Mutating an antibody Fv against acyl carrier protein

The target is acyl carrier protein from Gammaproteobacteria: MSTVNVSQILEAIENANLVADVTALDLDKPLRDQGIDSLDFSGVLFNVEEAFGIEIPDDDIDGIQTINQIVTYVNAKV

The starting Fv, with heavy and light chains each numbered sequentially: VH: QVQLVQSGAEVRKPGASVTVSCKTSGYTFTNSLIVWVRQAPGQGLEWMGVIIAPVGKAYFAQKFKGRVTLTRDTSTSTVFMELSSLRSDDTAIYYCARSGFVEVDDDYFEKIIFWGQGTLVTVSS VL: DIVMTQSPLSLPVTPGEAASISCRSSQSLLDSDGYNYLDWYLQKPGQSPQLLIYLASNRLTGVPHRFSGSGSGTEFTLKISRVEAEDVGVYYCMQDLKPITFGQGTKVEIK

Predicted starting complex, target first:
């Protein structure tokens, strides 16, 4: 619990190869508002699932739209 | 400034239930974990569970599974802890606490930083 | 569950004296990322707990420099170099590598 930091989430996003520069992303802004469309966003979440060994049900997706929300979500599950 | 304000003291009989509310104020309610910790009179701190504010899912300490329910209302930035089947040894101060991010080596870690004032729940026969 | 054991449980100190509190965990708190997931909290009389030290050795902003944390793996220490009256209260170590557990607390008081 609480063992996941921001750079680990950025690394998972970077490894998805769907974002040109993860260091330019705002941590509190929805990824969809930063040039990441619905298909790419699904790819990001899939890569987060794989990297941390978790499942993200569709019902949870509305609450994990920002990098900080993804960090918080993963921290509760690991 | 992040603040957590809890509902007032409660008195209950054994077998009843109690709900304690925790209203948060601050920039981003939906970017946080909210934990619940209790402290029996003269005793130490005991973690009860956590709720993911952005999604409303909760996880519990094994001791409390089946008796604790955590919910949240995003429109009021409030979380609720319900403890059921109360016993006299549930008499305690119940705290809500919220996560924030701290910086170490150019990275950010989520830590429990902001605490409510505590709510005394007394269970007496 | 990871069991956290503090010693001493009671620590009377003279003002200006140094204080040292030990915390031992039943499992290593050193994660594969190289950080120790051990935090220290102070609960002053009549108050809610407050975070002092996170990840074994890092002071939260605003915490006086007389507080320092050290240790790795299963053994950790909180030191107060010169205890002041405002430092009285109960000190808890806490781990969040796994589901949260706290030490029993160390009561620091002026003698």
């Amino acid at each position: 619990m609480s063992t996941v930091n921001v750079s680990q989430i950025l690394e998972a996003i970077e490894n998805a190869n769907l974002v040109a520069d993860v260091t330019a992303l705002d941590l509190d802004k929805p990824l969809r508002d930063q040039g990441i469309d619905s298909l790419d966003f699904s790819g990001v979440l899939f890569n987060v699932e794989e990297a941390f060994g978790i499942e993200i049900p569709d019902d949870d997706i509305d609450g994990i739209q920002t990098i900080n929300q993804i960090v918080t979500y993963v921290n509760a599950k690991v | 400034q992040v603040q957590l304000v809890q509902s007032g003291a409660e008195v209950r009989k054994p077998g009843a239930s109690v709900t304690v509310s925790c209203k948060t104020s601050g920039y981003t309610f939906t970017n946080s974990l909210i934990v619940w910790v209790r402290q029996a009179p003269g005793q130490g701190l005991e973690w009860m569970g956590v709720i993911i504010a952005p999604v409303g899912k909760a996880y519990f300490a094994q001791k409390f599974k089946g008796r604790v329910t955590l919910t949240r209302d995003t429109s009021t930035s409030t979380v609720f802890m319900e403890l059921s089947s109360l016993r006299s040894d549930d008499t305690a101060i119940y705290y809500c606490a919220r996560s924030g991010f701290v910086e170490v080596d150019d990275d950010y870690f989520e830590k429990i930083i902001f605490w409510g004032q505590g709510t005394l729940v007394t269970v007496s026969s | 569950d990871i069991v956290m054991t503090q010693s001493p449980l009671s620590l009377p100190v003279t003002p200006g004296e140094a204080a040292s509190i030990s915390c031992r965990s039943s499992q290593s708190l050193l994660d594969s990322d190289g950080y120790n997931y051990l935090d220290w909290y102070l609960q002053k009389p009549g108050q809610s707990p407050q975070l002092l030290i996170y990840l074994a050795s890092n002071r939260l902003t605003g915490v006086p420099h007389r507080f320092s944390g050290s240790g790795s793996g299963t053994e950790f220490t909180l030191k107060i170099s010169r205890v002041e009256a405002e430092d009285v209260g109960v000190y808890y170590c806490m781990q969040d590598l796994k589901p949260i557990t706290f030490g029993q607390g160390t009561k620091v008081e002026i003698k």

All structures and effects on binding here are computed, not measured.

The first mutant has leucine in place of heavy Glu110 and valine in place of heavy Ile113, both in CDR-H3, and phenylalanine in place of light Tyr37 in CDR-L1. Together they greatly improve predicted binding. The glutamate hydrogen-bonds to target Thr72 and Asn75, whereas the leucine lies against both and reaches Val71, suggesting that this helix face suits a nonpolar partner. Light Phe37 stays against target Thr3 but loses the hydrogen bond to its backbone and the contact with Ser2, while light Asp33 gains a hydrogen bond to target Gln8. Heavy position 113 makes no lasting contact either way. The mutations share the credit, and all are carried forward as the running best.

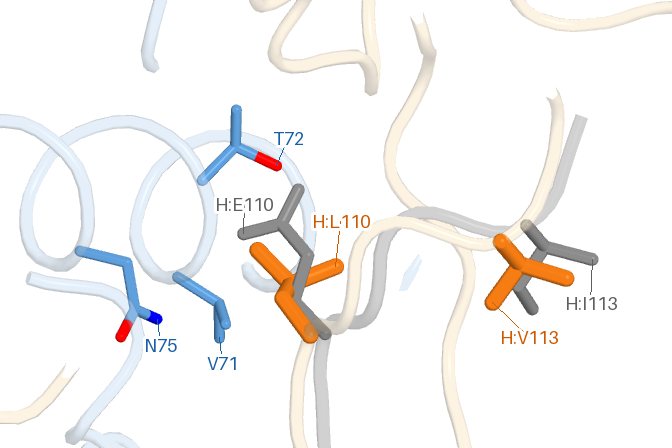
Leucine in place of heavy Glu110 and valine in place of heavy Ile113, with old side chains gray, new ones orange, and target Val71, Thr72 and Asn75 blue. Only one of the repeated predictions is pictured each time, with dashes for its possible hydrogen bonds; the text counts only contacts that most of the models share.

Next come glycine in place of heavy Lys57 in CDR-H2 and asparagine in place of light Asp33 in CDR-L1. This mutant is predicted to bind worse. Glycine has no side chain to maintain the lysine's salt bridge with target Asp60, and the asparagine only grazes target Gln8, where the aspartate makes a hydrogen bond. Either loss could contribute.

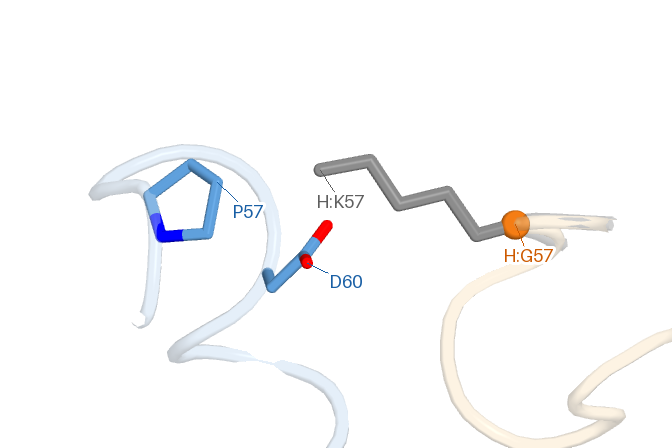
Glycine in place of heavy Lys57, with target Pro57 and Asp60.

Glycine in place of heavy Lys57 and asparagine in place of light Asp33 are now joined by aspartate in place of heavy Ser99 in CDR-H3. The combination makes modelled binding much weaker than in the running best. The same bonds to target Asp60 and Gln8 disappear, so the steeper drop points to heavy Asp99. The serine has no stable target contact and the aspartate merely brushes target Thr72, perhaps leaving a charge at the interface without a partner.

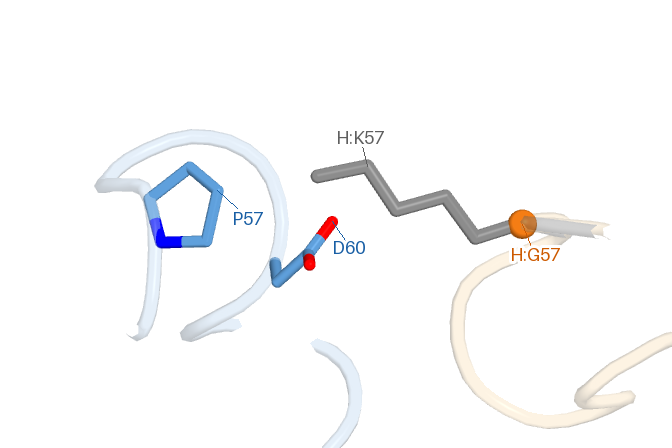
Glycine in place of heavy Lys57 in this mutant, beside target Pro57 and Asp60.

With glutamate in place of heavy Ile52 in CDR-H2 and phenylalanine in place of heavy Leu110, the mutant loses heavily to the running best on predicted affinity. It cannot be placed reliably on the target, so its contacts are unknown. In the running best, the isoleucine rests against target Tyr73 and Ala76. A carboxylate probably suits that nonpolar patch poorly, and a ring may be too bulky for the leucine's site.

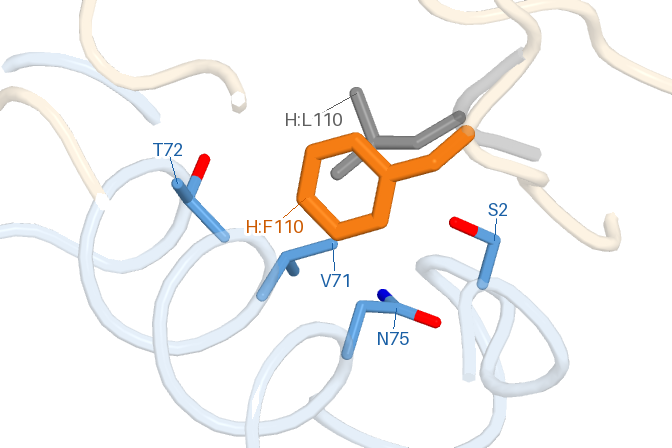
Phenylalanine in place of heavy Leu110, overlaid on the earlier design's pose, with target Ser2, Val71, Thr72 and Asn75.

Leucine in place of heavy Ser32 in CDR-H1, with leucine in place of heavy Phe101 in CDR-H3, sharply weakens predicted binding. No dependable bound structure emerges to explain this. The original serine just reaches target Thr72, and the phenylalanine covers target Val6, Asn68 and Val71. Crowding at the first site and loss of a broad, flat ring at the second are both plausible causes.

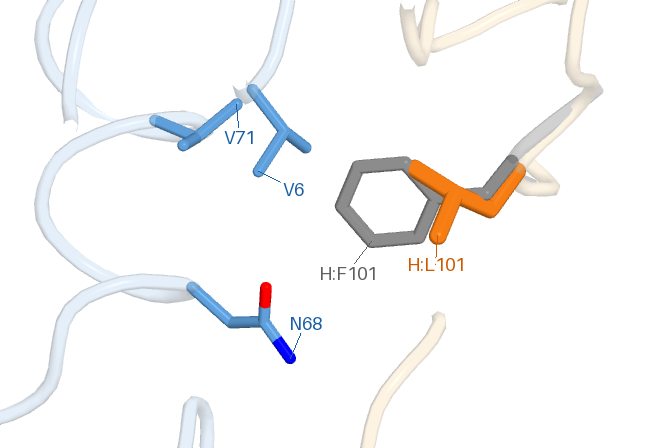
Leucine in place of heavy Phe101, overlaid on the earlier design's pose, with target Val6, Asn68 and Val71.

Another mutant combines methionine in place of heavy Phe101, threonine in place of heavy Asp107 in CDR-H3, and glutamate in place of light Asp96 in CDR-L3. It is expected to bind far worse. In the running best, heavy Asp107 hydrogen-bonds to target Asn5 and Ser7, including the Ser7 backbone, while light Asp96 pairs backbones with target Met1 and touches Ser2. These contacts and those of the aromatic ring are all at risk, but the mutant's placement is too uncertain to show which give way.

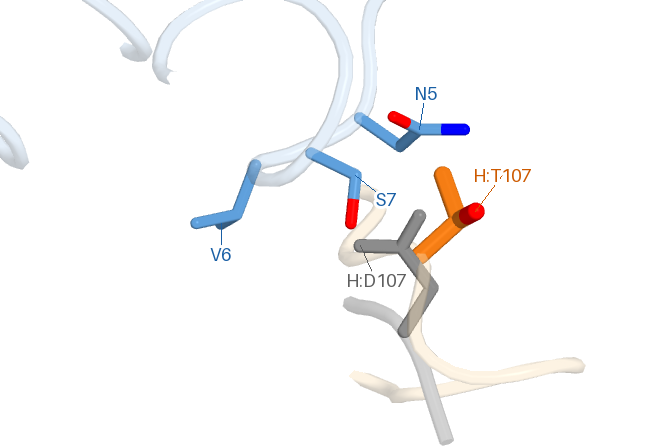
Threonine in place of heavy Asp107, overlaid on the earlier design's pose, with target Asn5, Val6 and Ser7.

Tyrosine in place of heavy Leu33 in CDR-H1 and arginine in place of heavy Tyr59 in CDR-H2 make computed binding much weaker. The new tyrosine keeps the leucine's contact with target Thr72 and adds Met1 and Ala76. The arginine gives up target Ala76 but stays against Lys77 and hydrogen-bonds to its backbone. Meanwhile, light Leu97 loses its backbone hydrogen bond with target Met1. The larger ring may disturb the target's N-terminus, or the arginine may be repelled by the lysine. Added contacts do not guarantee a better interface.

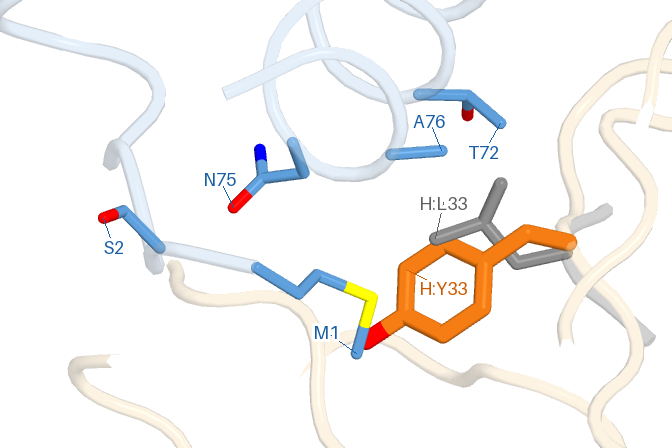
Tyrosine in place of heavy Leu33, with target Met1, Ser2, Thr72, Asn75 and Ala76.

Against the running best, the mutant with serine in place of heavy Asn31 in CDR-H1 and asparagine in place of heavy Asp107 loses by a wide margin on predicted affinity. The shorter serine touches target Asn68 but drops the hydrogen bond to Asp28. Heavy Asn107 still bonds to target Ser7, though no longer to its backbone or to Asn5. A carboxylate may be better suited here, at the start of a helix, where backbone amides are typically exposed. The effects of the two mutations are not separated.

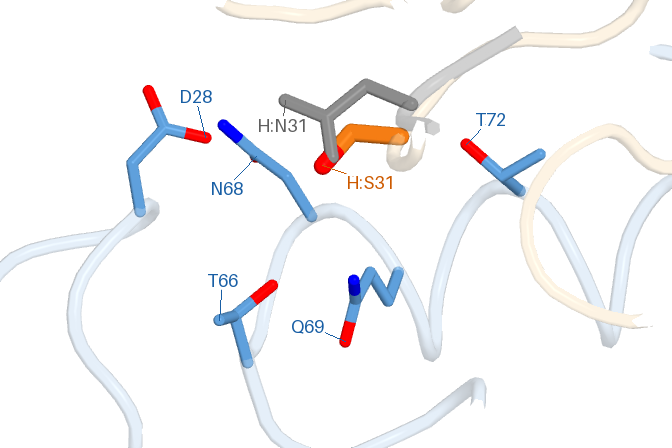
Serine in place of heavy Asn31, with target Asp28, Asn68, Gln69 and Thr72.

Arginine in place of heavy Asp107, phenylalanine in place of heavy Leu110 and histidine in place of light Pro99 in CDR-L3 greatly weaken modelled binding. The complex has no trustworthy arrangement to interpret. Arginine cannot accept hydrogen bonds from target Asn5 and Ser7 as aspartate can, and phenylalanine may again crowd the helix around target Thr72. The proline has no persistent target contact, although it could help shape its loop.

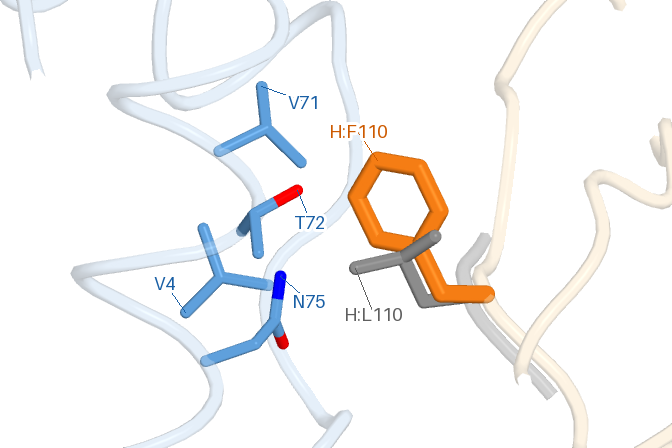
Phenylalanine in place of heavy Leu110, overlaid on the earlier design's pose, with target Val4, Val71, Thr72 and Asn75.

With serine in place of heavy Asn31, methionine in place of heavy Val50 in CDR-H2 and methionine in place of light Pro99, the Fv is predicted to bind worse. The hydrogen bond to target Asp28 is lost again. Heavy Met50 keeps the valine's contact with target Met1 and extends to Ala76, while light Met99 only skims target Met1. The light chain gains contacts with target Ser2, but heavy Leu33, Tyr59 and Leu110 lose target Thr72, Lys77 and Val71, respectively. Gains near the N-terminus apparently do not offset the losses elsewhere.

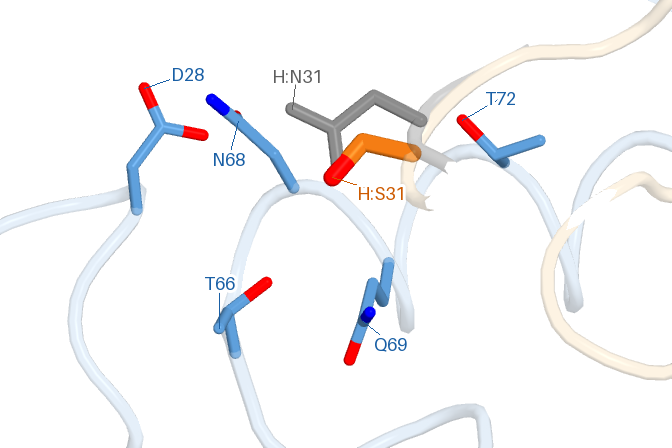
Serine in place of heavy Asn31, near target Asp28, Thr66, Asn68, Gln69 and Thr72.

Glycine in place of heavy Ser32, asparagine in place of heavy Asp107 and tyrosine in place of light Phe37 make predicted binding far weaker. How this mutant sits on the target is unresolved. The asparagine may again compromise the bonds around target Ser7, the glycine may loosen CDR-H1, and the tyrosine restores the starting residue beside target Thr3. None can be singled out.

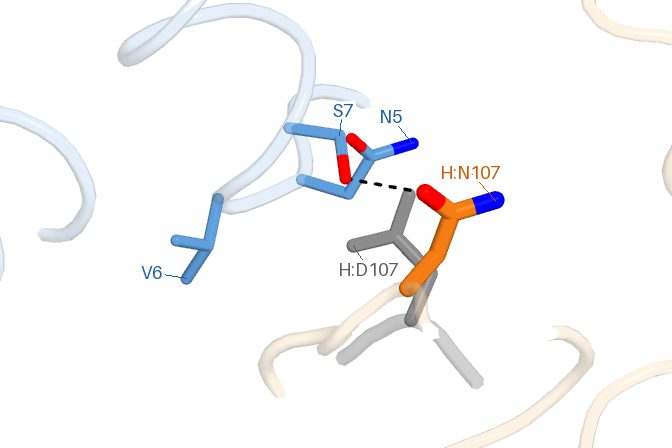
Asparagine in place of heavy Asp107, with target Asn5, Val6 and Ser7.

The mutant with glutamine in place of heavy Phe101 and asparagine in place of light Leu97 in CDR-L3 falls far behind the running best on computed affinity. The glutamine hydrogen-bonds to target Asn68 but lacks the ring's close fit against Val6, Asn68 and Val71. Light Asn97 loses the backbone bond to target Met1 and makes only glancing contact with Met1 and Thr3. The new polar bond seems a poor exchange for the nonpolar surface and backbone pairing.

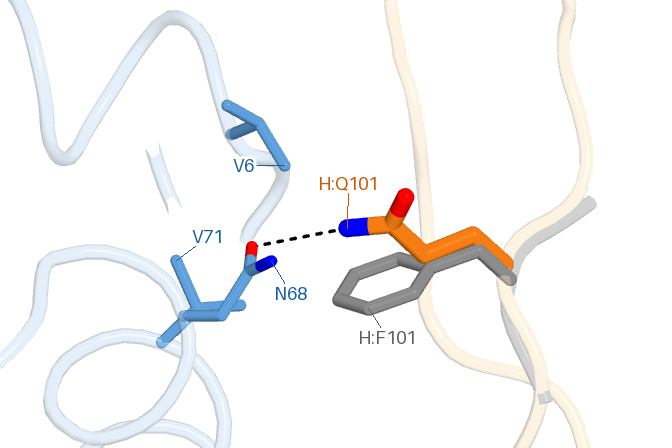
Glutamine in place of heavy Phe101, with target Val6, Asn68 and Val71.

Leucine in place of heavy Tyr108 and aspartate in place of heavy Leu110, both in CDR-H3, severely weaken predicted binding. The model settles on no reliable complex. In the running best, the tyrosine lies against target Val6 and pairs backbones with it, an arrangement leucine might support less well. The aspartate returns a negative charge to the site beside target Val71, which may favor a nonpolar side chain.

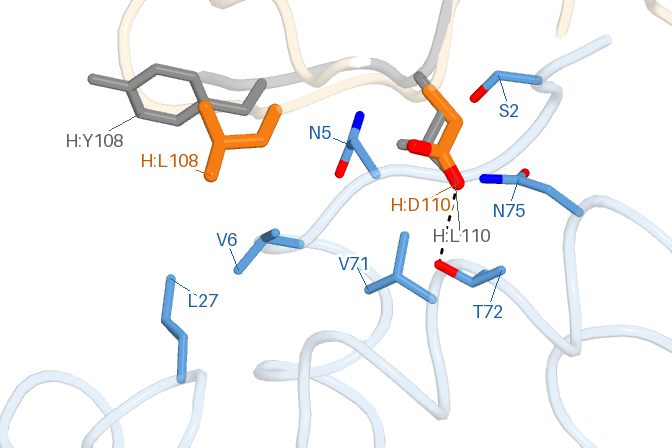
Aspartate in place of heavy Leu110 and leucine in place of heavy Tyr108, with target Asn5, Val6, Val71, Thr72 and Asn75.

With tyrosine in place of heavy Phe101 and asparagine in place of light Asp33, the Fv is expected to bind better. The tyrosine keeps the ring against target Val6, Asn68 and Val71 and adds a hydrogen bond to Asn68. Heavy Leu33 also gains contact with target Ala76, and heavy Pro54 with target Thr72. Light Asn33 again gives up the bond to target Gln8, so the tyrosine is the likelier source of the gain, though it is not tested alone. Both mutations are carried into the new running best.

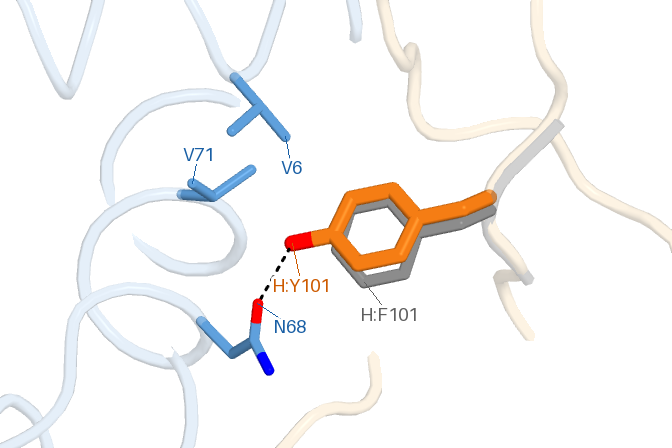
Tyrosine in place of heavy Phe101, with target Val6, Asn68 and Val71.

Phenylalanine in place of heavy Tyr101 and alanine in place of heavy Asp107 make modelled binding much weaker. The ring keeps its neighbors, but without the hydroxyl it loses the hydrogen bond to target Asn68. The alanine still touches target Asn5 but makes none of the aspartate's bonds to Asn5 and Ser7. Both losses plausibly matter, and neither mutation is kept.

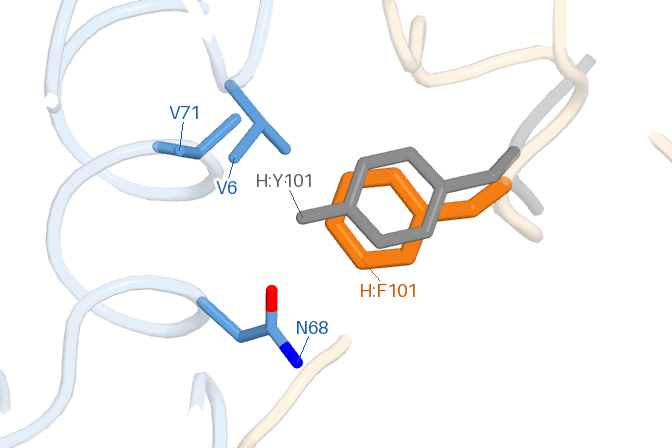
Phenylalanine in place of heavy Tyr101, with target Val6, Asn68 and Val71.

The best design overall differs from the start by heavy Tyr101, Leu110 and Val113 and light Asn33 and Phe37. It is predicted to bind far better than the starting Fv, with a confidently modelled interface.

Its sequence is: VH: QVQLVQSGAEVRKPGASVTVSCKTSGYTFTNSLIVWVRQAPGQGLEWMGVIIAPVGKAYFAQKFKGRVTLTRDTSTSTVFMELSSLRSDDTAIYYCARSGYVEVDDDYFLKIVFWGQGTLVTVSS VL: DIVMTQSPLSLPVTPGEAASISCRSSQSLLDSNGYNFLDWYLQKPGQSPQLLIYLASNRLTGVPHRFSGSGSGTEFTLKISRVEAEDVGVYYCMQDLKPITFGQGTKVEIK

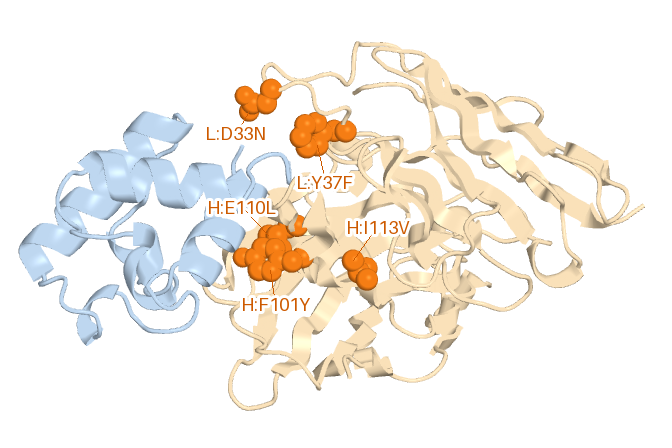
The whole final complex, with the target pale blue, the binder pale orange, and side chains that differ from the start as orange spheres.

The predictions favor a binder that holds both the target's N-terminal segment and the helix carrying target Asn68 to Lys77. In CDR-H3, they favor an aromatic ring at heavy 101 against target Val6 and Val71, preferably tyrosine to bond with Asn68. They also favor aspartate at heavy 107 for target Asn5 and Ser7, and a medium-sized aliphatic side chain at heavy 110 against target Val71 and Asn75.

Around this core, the favored designs keep heavy Asn31 bonded to target Asp28, nonpolar heavy Ile52 against target Tyr73 and Ala76, and positive heavy Lys57 paired with target Asp60. They also keep backbone bonds from heavy Tyr108 to target Val6 and from light Asp96 and Leu97 to target Met1. The predictions argue against removing the ring at heavy 101 or the carboxylate at heavy 107, placing acids at heavy 52, 99 or 110, and adding bulk at heavy 32, 33 or 110. Because the mutations come in groups, most of these single-position preferences remain inferences.